Biochemist: The target is a lipoprotein from the Pseudomonas syringae group: MEFSGWAIDTANQDAPKEIRLRLSGYKGTPTTFKDPVIVDRPDLVKVFNNEKLLKTGFALKADLSPLESGGYSVVIEIPGTTSSTLCQTKVLLVIE

The starting nanobody is: EVQLVESGGGLVQAGGSLRLSCVASGITLSDSTQAWYRQPPGNERDWVATIIAFGTMYADSVKGRFTVSRDNAKNTLYLQMNSLEPEDTATYYCWDLDHSIWGQGTLVTVSS

Predicted complex (target, then binder):
């Protein structure tokens, strides 16, 4: 399954150095996917007048076959130097 | 019938404060990204501030003086403007990224 979107490190007003996708099920440890393909976003550079936002898009193919059936919250994780920022999305993924 | 309606503009002396409001209808602001822009008289529209689900960003010229916020229960975007300077004189517009819509604008005039 492919996940795509964009993310910004708003504290630094910059592209995140790393983007991870975290799927949080009802039980157990969340499953993390990392190393998405980075996609240029010149539209965000233009609308926010900030050249540092070019590399803010992402696309990630995630293999969901190891996941148990159930509902999963989709969370964007941006690792930081002292802590990670977790961005809960409104997307609910259902695996049957 | 998606609308953004700004209010709160007016005439204020330098050093003063104003709070602008942008009320949305037909969309839910918390599902999207919003920004404030301003257009000084005779000039192009400039980016001022952005709010996304997980943070805010500011143009260097307003950082520390302006604060963007959102009240999701009221579906309203705010711009708190402090320590106003004559250079802040402009028509201020709110904008929604996902729907590519603008409000009508509200005029702020800062006198010396």
């Amino acid at each position: 399954m492919e996940f795509s979107g964009w993310a910004i490190d708003t504290a630094n007003q910059d592209a995140p150095k790393e983007i991870r996708l975290r799927l949080s099920g009802y039980k157990g440890t969340p499953t993390t996917f990392k190393d998405p393909v980075i996609v240029d976003r010149p539209d965000l550079v233009k609308v926010f007048n900030n050249e540092k936002l070019l590399k803010t898009g992402f696309a990630l193919k995630a293999d969901l076959s190891p996941l148990e059936s159930g509902g999963y919250s989709v969370v964007i994780e941006i690792p930081g130097t002292t802590s990670s920022t977790l961005c809960q999305t409104k997307v609910l993924l259902v695996i049957e | 019938e998606v609308q953004l309606v700004e209010s709160g503009g007016g005439l204020v002396q330098a050093g003063g404060s104003l709070r602008l409001s942008c009320v949305a209808s037909g969309i839910t602001l918390s599902d999207s990204t919003q920004a404030w822009y301003r257009q000084p008289p005779g000039n192009e529209r400039d980016w001022v501030a952005t709010i996304i689900a997980f943070g805010t960003m500011y143009a260097d010229s307003v950082k520390g003086r302006f604060t963007v916020s959102r009240d999701n229960a009221k579906n309203t975007l705010y711009l708190q403007m402090n320590s106003l300077e004559p250079e802040d004189t402009a028509t201020y517009y709110c904008w929604d990224l996902d729907h590519s819509i603008w409000g009508q604008g509200t005029l702020v005039t800062v006198s010396s």

Structural biologist: Every structure and every effect on binding here is a model's prediction, and nothing has been measured.

Biochemist: Numbering each chain sequentially, what do the binder mutations D31→G, I52→L and F54→Y do?

Structural biologist: In CDR1, D31 forms a salt bridge with target K90. In CDR2, I52 rests on target W6 and T10, and F54 on C87. Together the mutations are expected to enhance affinity greatly, and this candidate becomes the baseline. G31 gives up the bridge and L52 keeps W6, while Y54 hydrogen-bonds to the target's I8 backbone and lies against T10, I78, T85 and C87. That anchored ring may outweigh the lost charge pair, though no mutation is isolated.

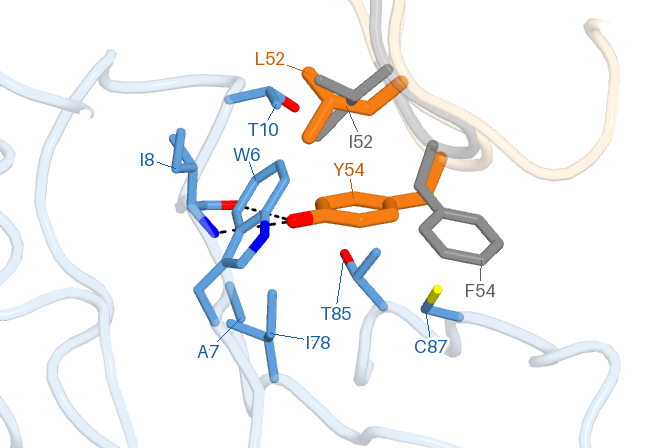
F54→Y and I52→L near target W6, I8, T10 and C87, with old side chains gray, new ones orange and target residues blue. Here and below, any dashes link polar atoms that lie close in one sampled model; the text follows the consensus of the predictions, so the two can differ.

Biochemist: What about G55→A with W95→T?

Structural biologist: G55 in CDR2 grazes target T10, and W95 in CDR3 covers target V47. Affinity is expected to fall sharply. No reliable pose emerges, but threonine may be too small to cover that valine, and alanine may restrict the loop.

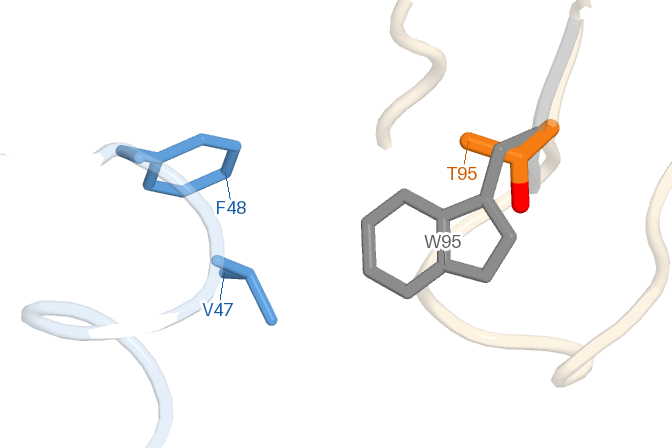
W95→T beside target V47 and F48, overlaid on the baseline pose.

Biochemist: And S30→Q with G55→Q?

Structural biologist: S30 in CDR1 only brushes target K90, as G55 does T10. This pair is expected to reduce affinity severely. The binder's placement is uncertain; perhaps CDR2 needs a backbone shape that glycine adopts most easily.

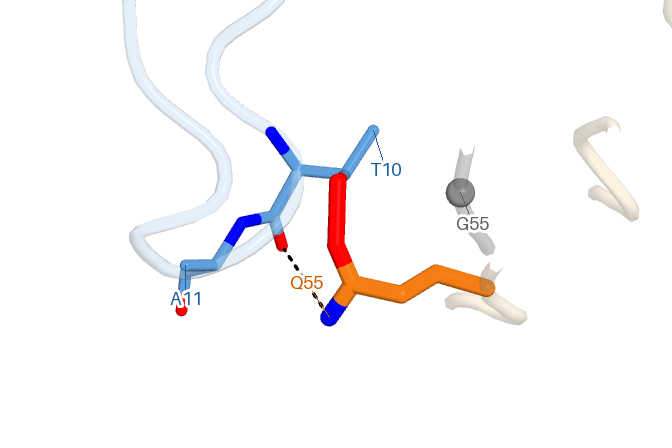
G55→Q near target T10 and A11.

Biochemist: How do L52→T and M57→I fare?

Structural biologist: Both are in CDR2, where L52 meets target W6 and M57 nestles among target I8, T10, Q13 and F48. A large loss of affinity is expected, with no dependable pose. Both replacements branch near the backbone and may not reach those largely nonpolar surfaces.

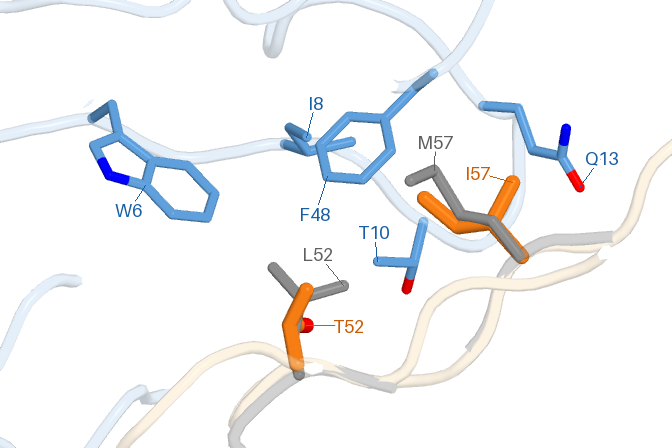
M57→I and L52→T near target W6, I8 and F48, overlaid on the baseline pose.

Biochemist: What of Y54→V, T56→H and Y58→N, all in CDR2?

Structural biologist: Y54 bonds to target I8, T56 skims target T10, and Y58's backbone hydrogen-bonds to target Q13. The trio is expected to reduce affinity greatly. New contacts are unresolved, though losing Y54's ring and hydroxyl is a plausible cost.

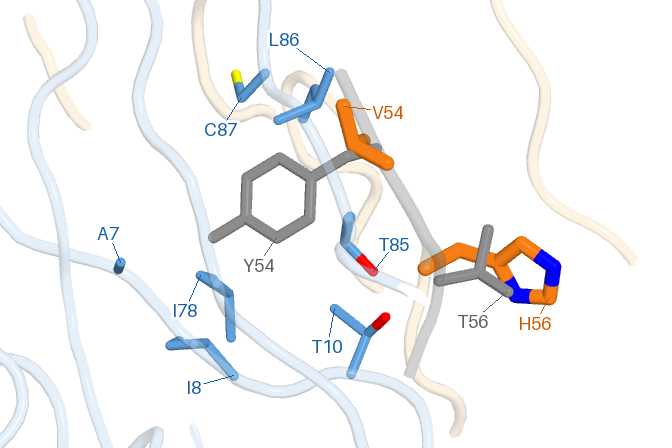
Y54→V and T56→H near target I8, T10, I78 and C87.

Biochemist: And T56→Y with L97→S?

Structural biologist: T56 lies at the edge of target T10, while L97 in CDR3 leans on target W6. Expected affinity drops steeply. There is no trustworthy pose, but a small polar serine would probably leave that tryptophan less covered.

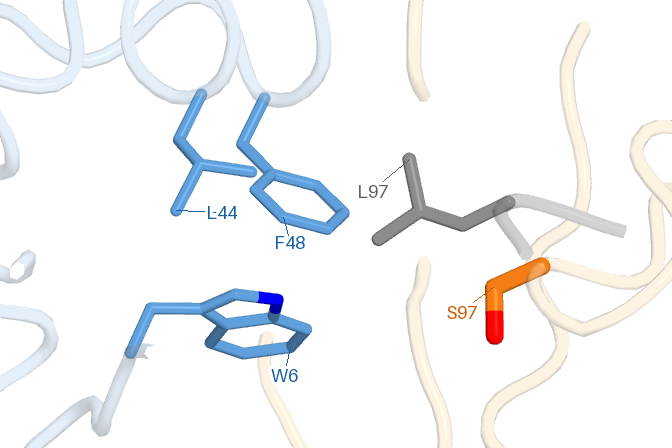
L97→S beside target W6, L44 and F48.

Biochemist: What happens with G31→W, T56→G and M57→Y?

Structural biologist: G31 and T56 make glancing contact with target K90 and T10 respectively, and M57 sits between target I8 and F48. This candidate is expected to reduce affinity markedly and cannot be placed reliably. A rigid tyrosine may not fit where flexible methionine does.

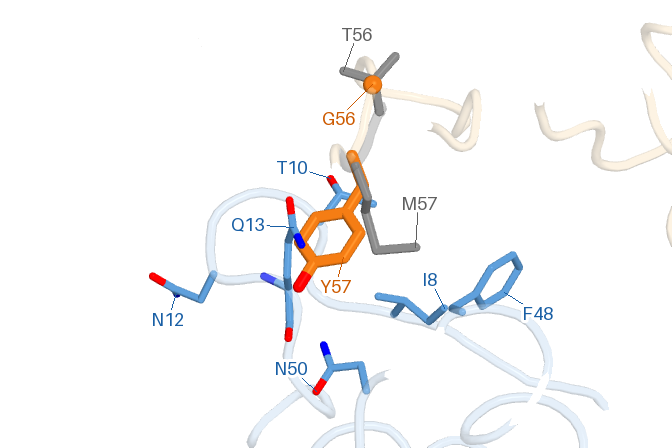
M57→Y and T56→G near target I8, T10, Q13 and F48, overlaid on the baseline pose.

Biochemist: How about Y54→F with L97→T?

Structural biologist: Y54 supplies the hydrogen bond to target I8, and L97 contacts target W6. Much lower affinity is expected, with the pose left uncertain. Phenylalanine lacks the hydroxyl and threonine offers less hydrophobic surface, so either could be responsible.

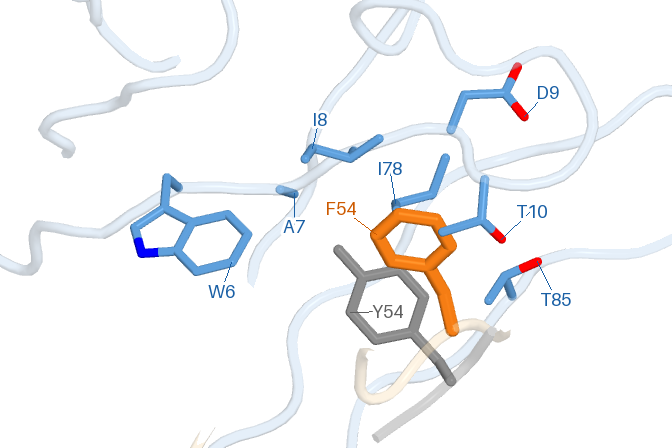
Y54→F near target I8, T10, I78 and T85, overlaid on the baseline pose.

Biochemist: And T50→S with L52→D?

Structural biologist: These CDR2 residues touch target aromatics, T50 meeting F48 and L52 meeting W6. The mutations are expected to reduce affinity drastically. No convincing pose results, but burying aspartate's charge against tryptophan would likely be costly.

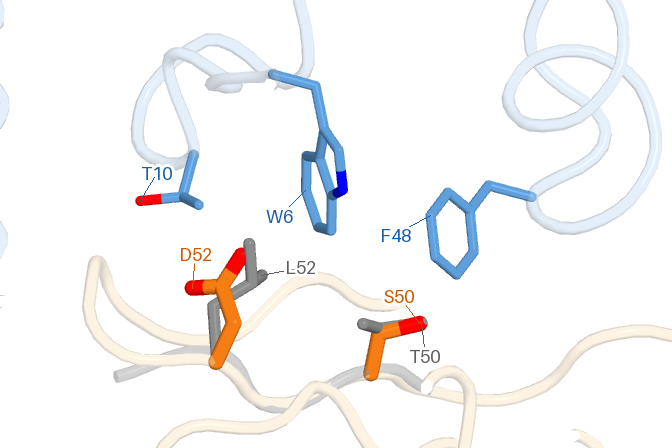
L52→D and T50→S near target W6, T10 and F48, overlaid on the baseline pose.

Biochemist: What do T56→F and Y58→S give?

Structural biologist: T56 just reaches target T10, and Y58 bonds through its backbone to target Q13. Affinity is expected to decline greatly. Yet S58 keeps that bond, F56 stays peripheral, and binder K63 gains a hydrogen bond to Q13. Binder M57 loses T10, but the contacts hardly explain so large a drop.

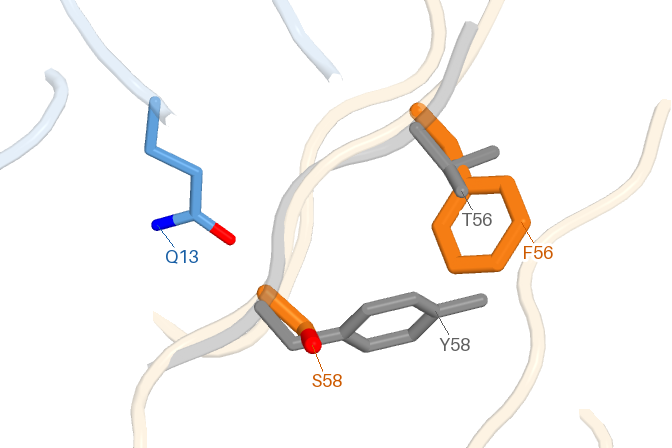
Y58→S and T56→F near target Q13.

Biochemist: What about G31→L with G55→S?

Structural biologist: These glycines lightly touch target K90 and T10 respectively. Replacing them is expected to reduce affinity sharply, and leaves no clear pose. Alanine, glutamine and serine at 55 all accompany losses, suggesting glycine matters, although each comes with another mutation.

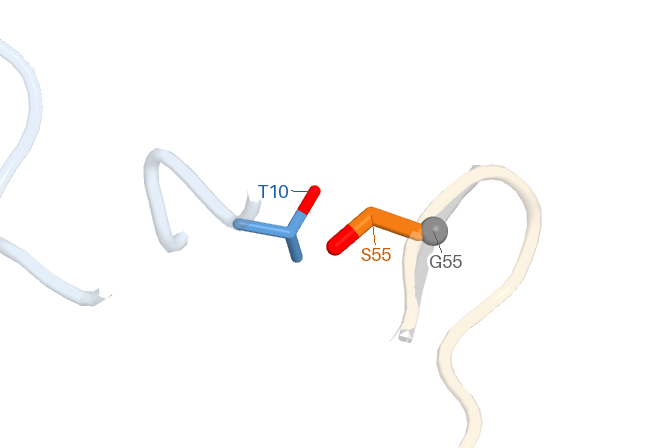
G55→S beside target T10, overlaid on the baseline pose.

Biochemist: And S32→E with A53→Q?

Structural biologist: Neither S32 in CDR1 nor A53 in CDR2 touches the target consistently. The pair is expected to enhance affinity, and both join the baseline. E32 forms a salt bridge with target K90, while Q53 lies along target C87 and Q88 and hydrogen-bonds to Q88's backbone. The longer side chains probably reach polar partners the short ones miss.

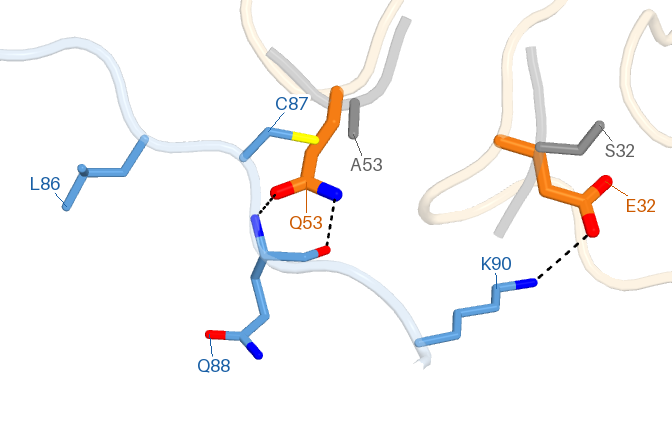
A53→Q and S32→E near target C87, Q88 and K90.

Biochemist: How do S30→R and T33→L fare in CDR1?

Structural biologist: S30 grazes target K90, and T33 sits against target W6. A large reduction in affinity is expected. R30 makes no lasting contact, while L33 keeps W6 and adds target F48, so the contacts leave this loss unexplained.

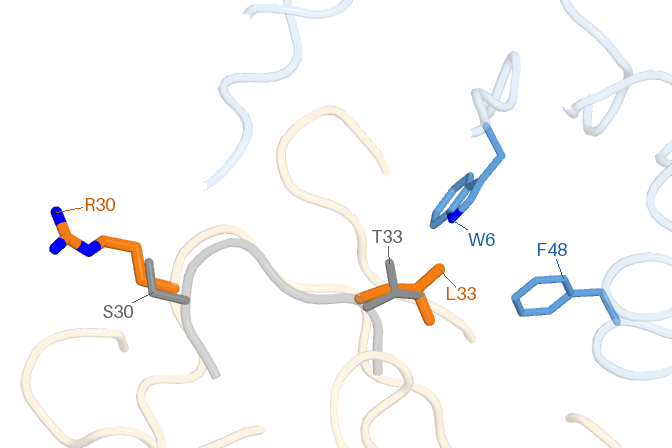
T33→L and S30→R with target W6 and F48.

Biochemist: What of S30→E, Q34→L and H99→R?

Structural biologist: S30 brushes target K90; Q34 in CDR1 and H99 in CDR3 have no regular target partner. Expected affinity is essentially unchanged, so the baseline stays. E30 and L34 do not engage the target, and R99 sits near the similarly positive K90.

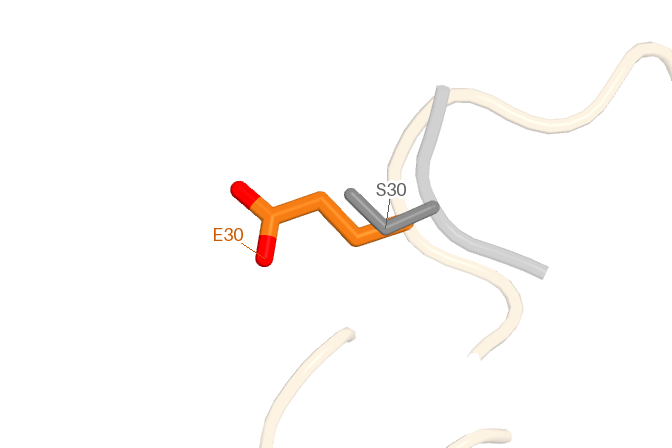
S30→E, with no target residue close enough to draw.

Biochemist: And L97→F with H99→R?

Structural biologist: L97 rests on target W6, and H99 has no stable contact. This candidate is expected to enhance affinity, and both mutations enter the baseline. F97 spans target W6, L44 and F48, although binder T33 loses W6 and R99 again approaches K90's like charge. The larger ring plausibly fills the hydrophobic patch better, but it is not tested alone.

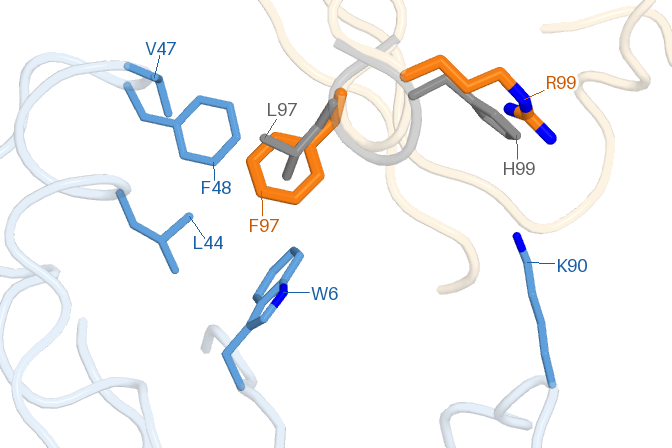
L97→F and H99→R near target W6, L44, F48 and K90.

Biochemist: What happens with Y54→L and D98→E?

Structural biologist: Y54 bonds to target I8 and contacts T10, I78, T85 and C87; D98 in CDR3 has no steady target partner. Affinity is expected to fall a long way. L54 retains only C87 and E98 gains nothing, which points toward the missing tyrosine.

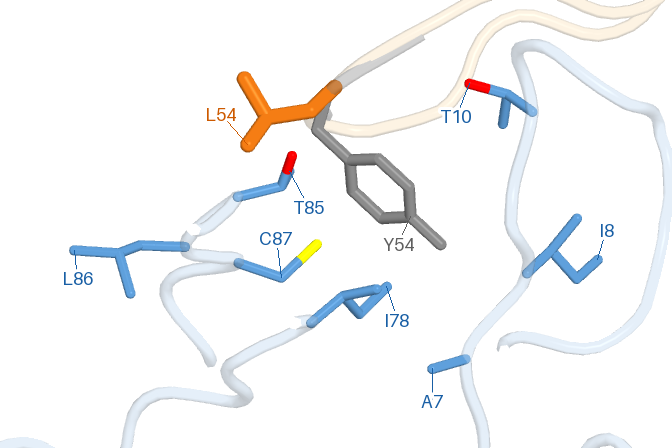
Y54→L near target I8, T10, I78, T85 and C87.

Biochemist: And Q53→R with Y54→L?

Structural biologist: Q53 and Y54 hydrogen-bond to the target backbone at Q88 and I8 respectively. The combination is expected to reduce affinity greatly. R53 keeps its bond and adds target T89 and K90, but brings positive charge near that lysine. L54 again holds only C87, so repulsion may compound the lost packing.

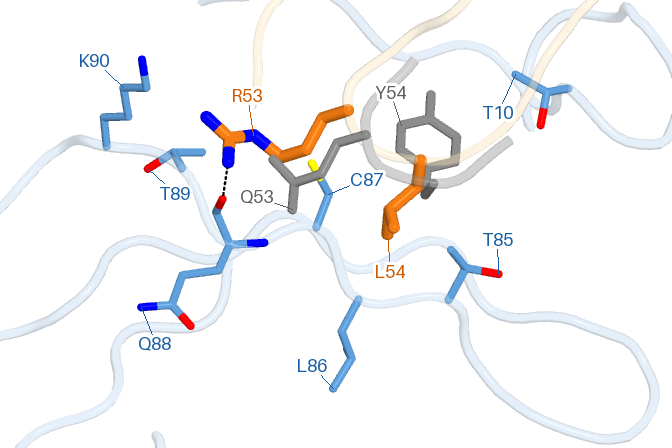
Y54→L and Q53→R near target T10, C87, Q88 and K90.

Biochemist: How about Q53→P with M57→L?

Structural biologist: Q53 lies on target C87 and Q88, and M57 on target I8, T10, Q13 and F48. Lower affinity is expected. L57 keeps those partners whereas P53 disengages, so the loss of glutamine's packing and hydrogen bond is the likelier cause.

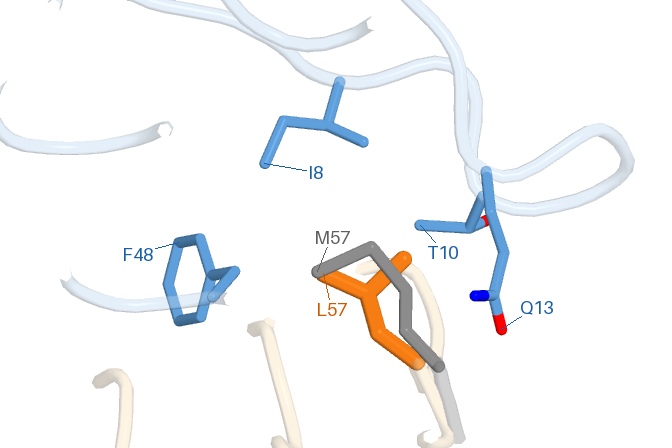
M57→L among target I8, T10, Q13 and F48.

Biochemist: What do E32→S, Q53→S and M57→L give?

Structural biologist: E32 pairs with target K90, Q53 bonds to target Q88, and M57's partners include target F48. These mutations are expected to reduce affinity. The serines only skim their partners, probably being too short, and here L57 loses F48. Any of these losses could contribute.

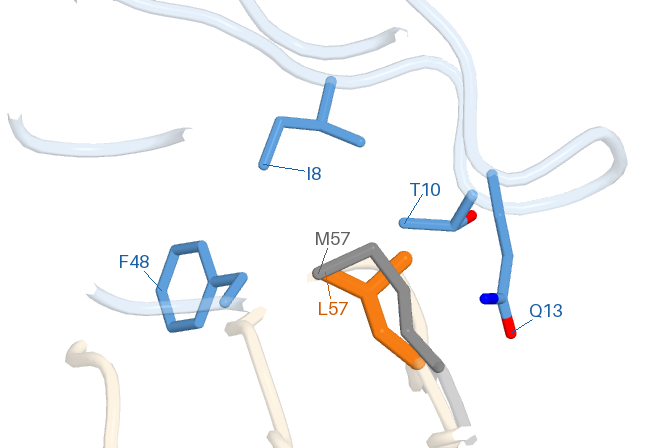
M57→L near target I8, T10, Q13 and F48.

Biochemist: Which design is best overall?

Structural biologist: The baseline carrying D31→G, S32→E, I52→L, A53→Q, F54→Y, L97→F and H99→R. Its interface is confidently modelled, and its expected affinity is far above the starting nanobody's.

Its sequence is: EVQLVESGGGLVQAGGSLRLSCVASGITLSGETQAWYRQPPGNERDWVATILQYGTMYADSVKGRFTVSRDNAKNTLYLQMNSLEPEDTATYYCWDFDRSIWGQGTLVTVSS

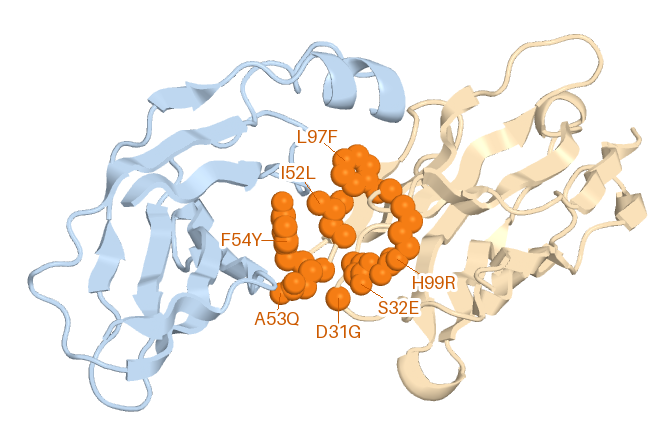
The whole final complex, with the target pale blue, the binder pale orange and side chains that differ from the start as orange spheres.

Biochemist: What does this target want from a binder?

Structural biologist: The predictions favor hydrophobic cover over target W6, L44, V47 and F48, supplied by binder L52, W95, F97 and a flexible M57, with help from T50 and framework W47. They also favor hydrogen bonds to the target's backbone: tyrosine at 54 for I8, glutamine at 53 for Q88, and framework Y37 for V47. Glutamate at 32 complements target K90, and the binder's backbone at 58 holds target Q13.

They disfavor small or polar replacements at binder positions 52, 95 and 97, and giving up Y54, G55 or M57. Added bulk at 33 or 56 also accompanies predicted losses. Because every candidate combines mutations, these preferences for single positions remain inferences.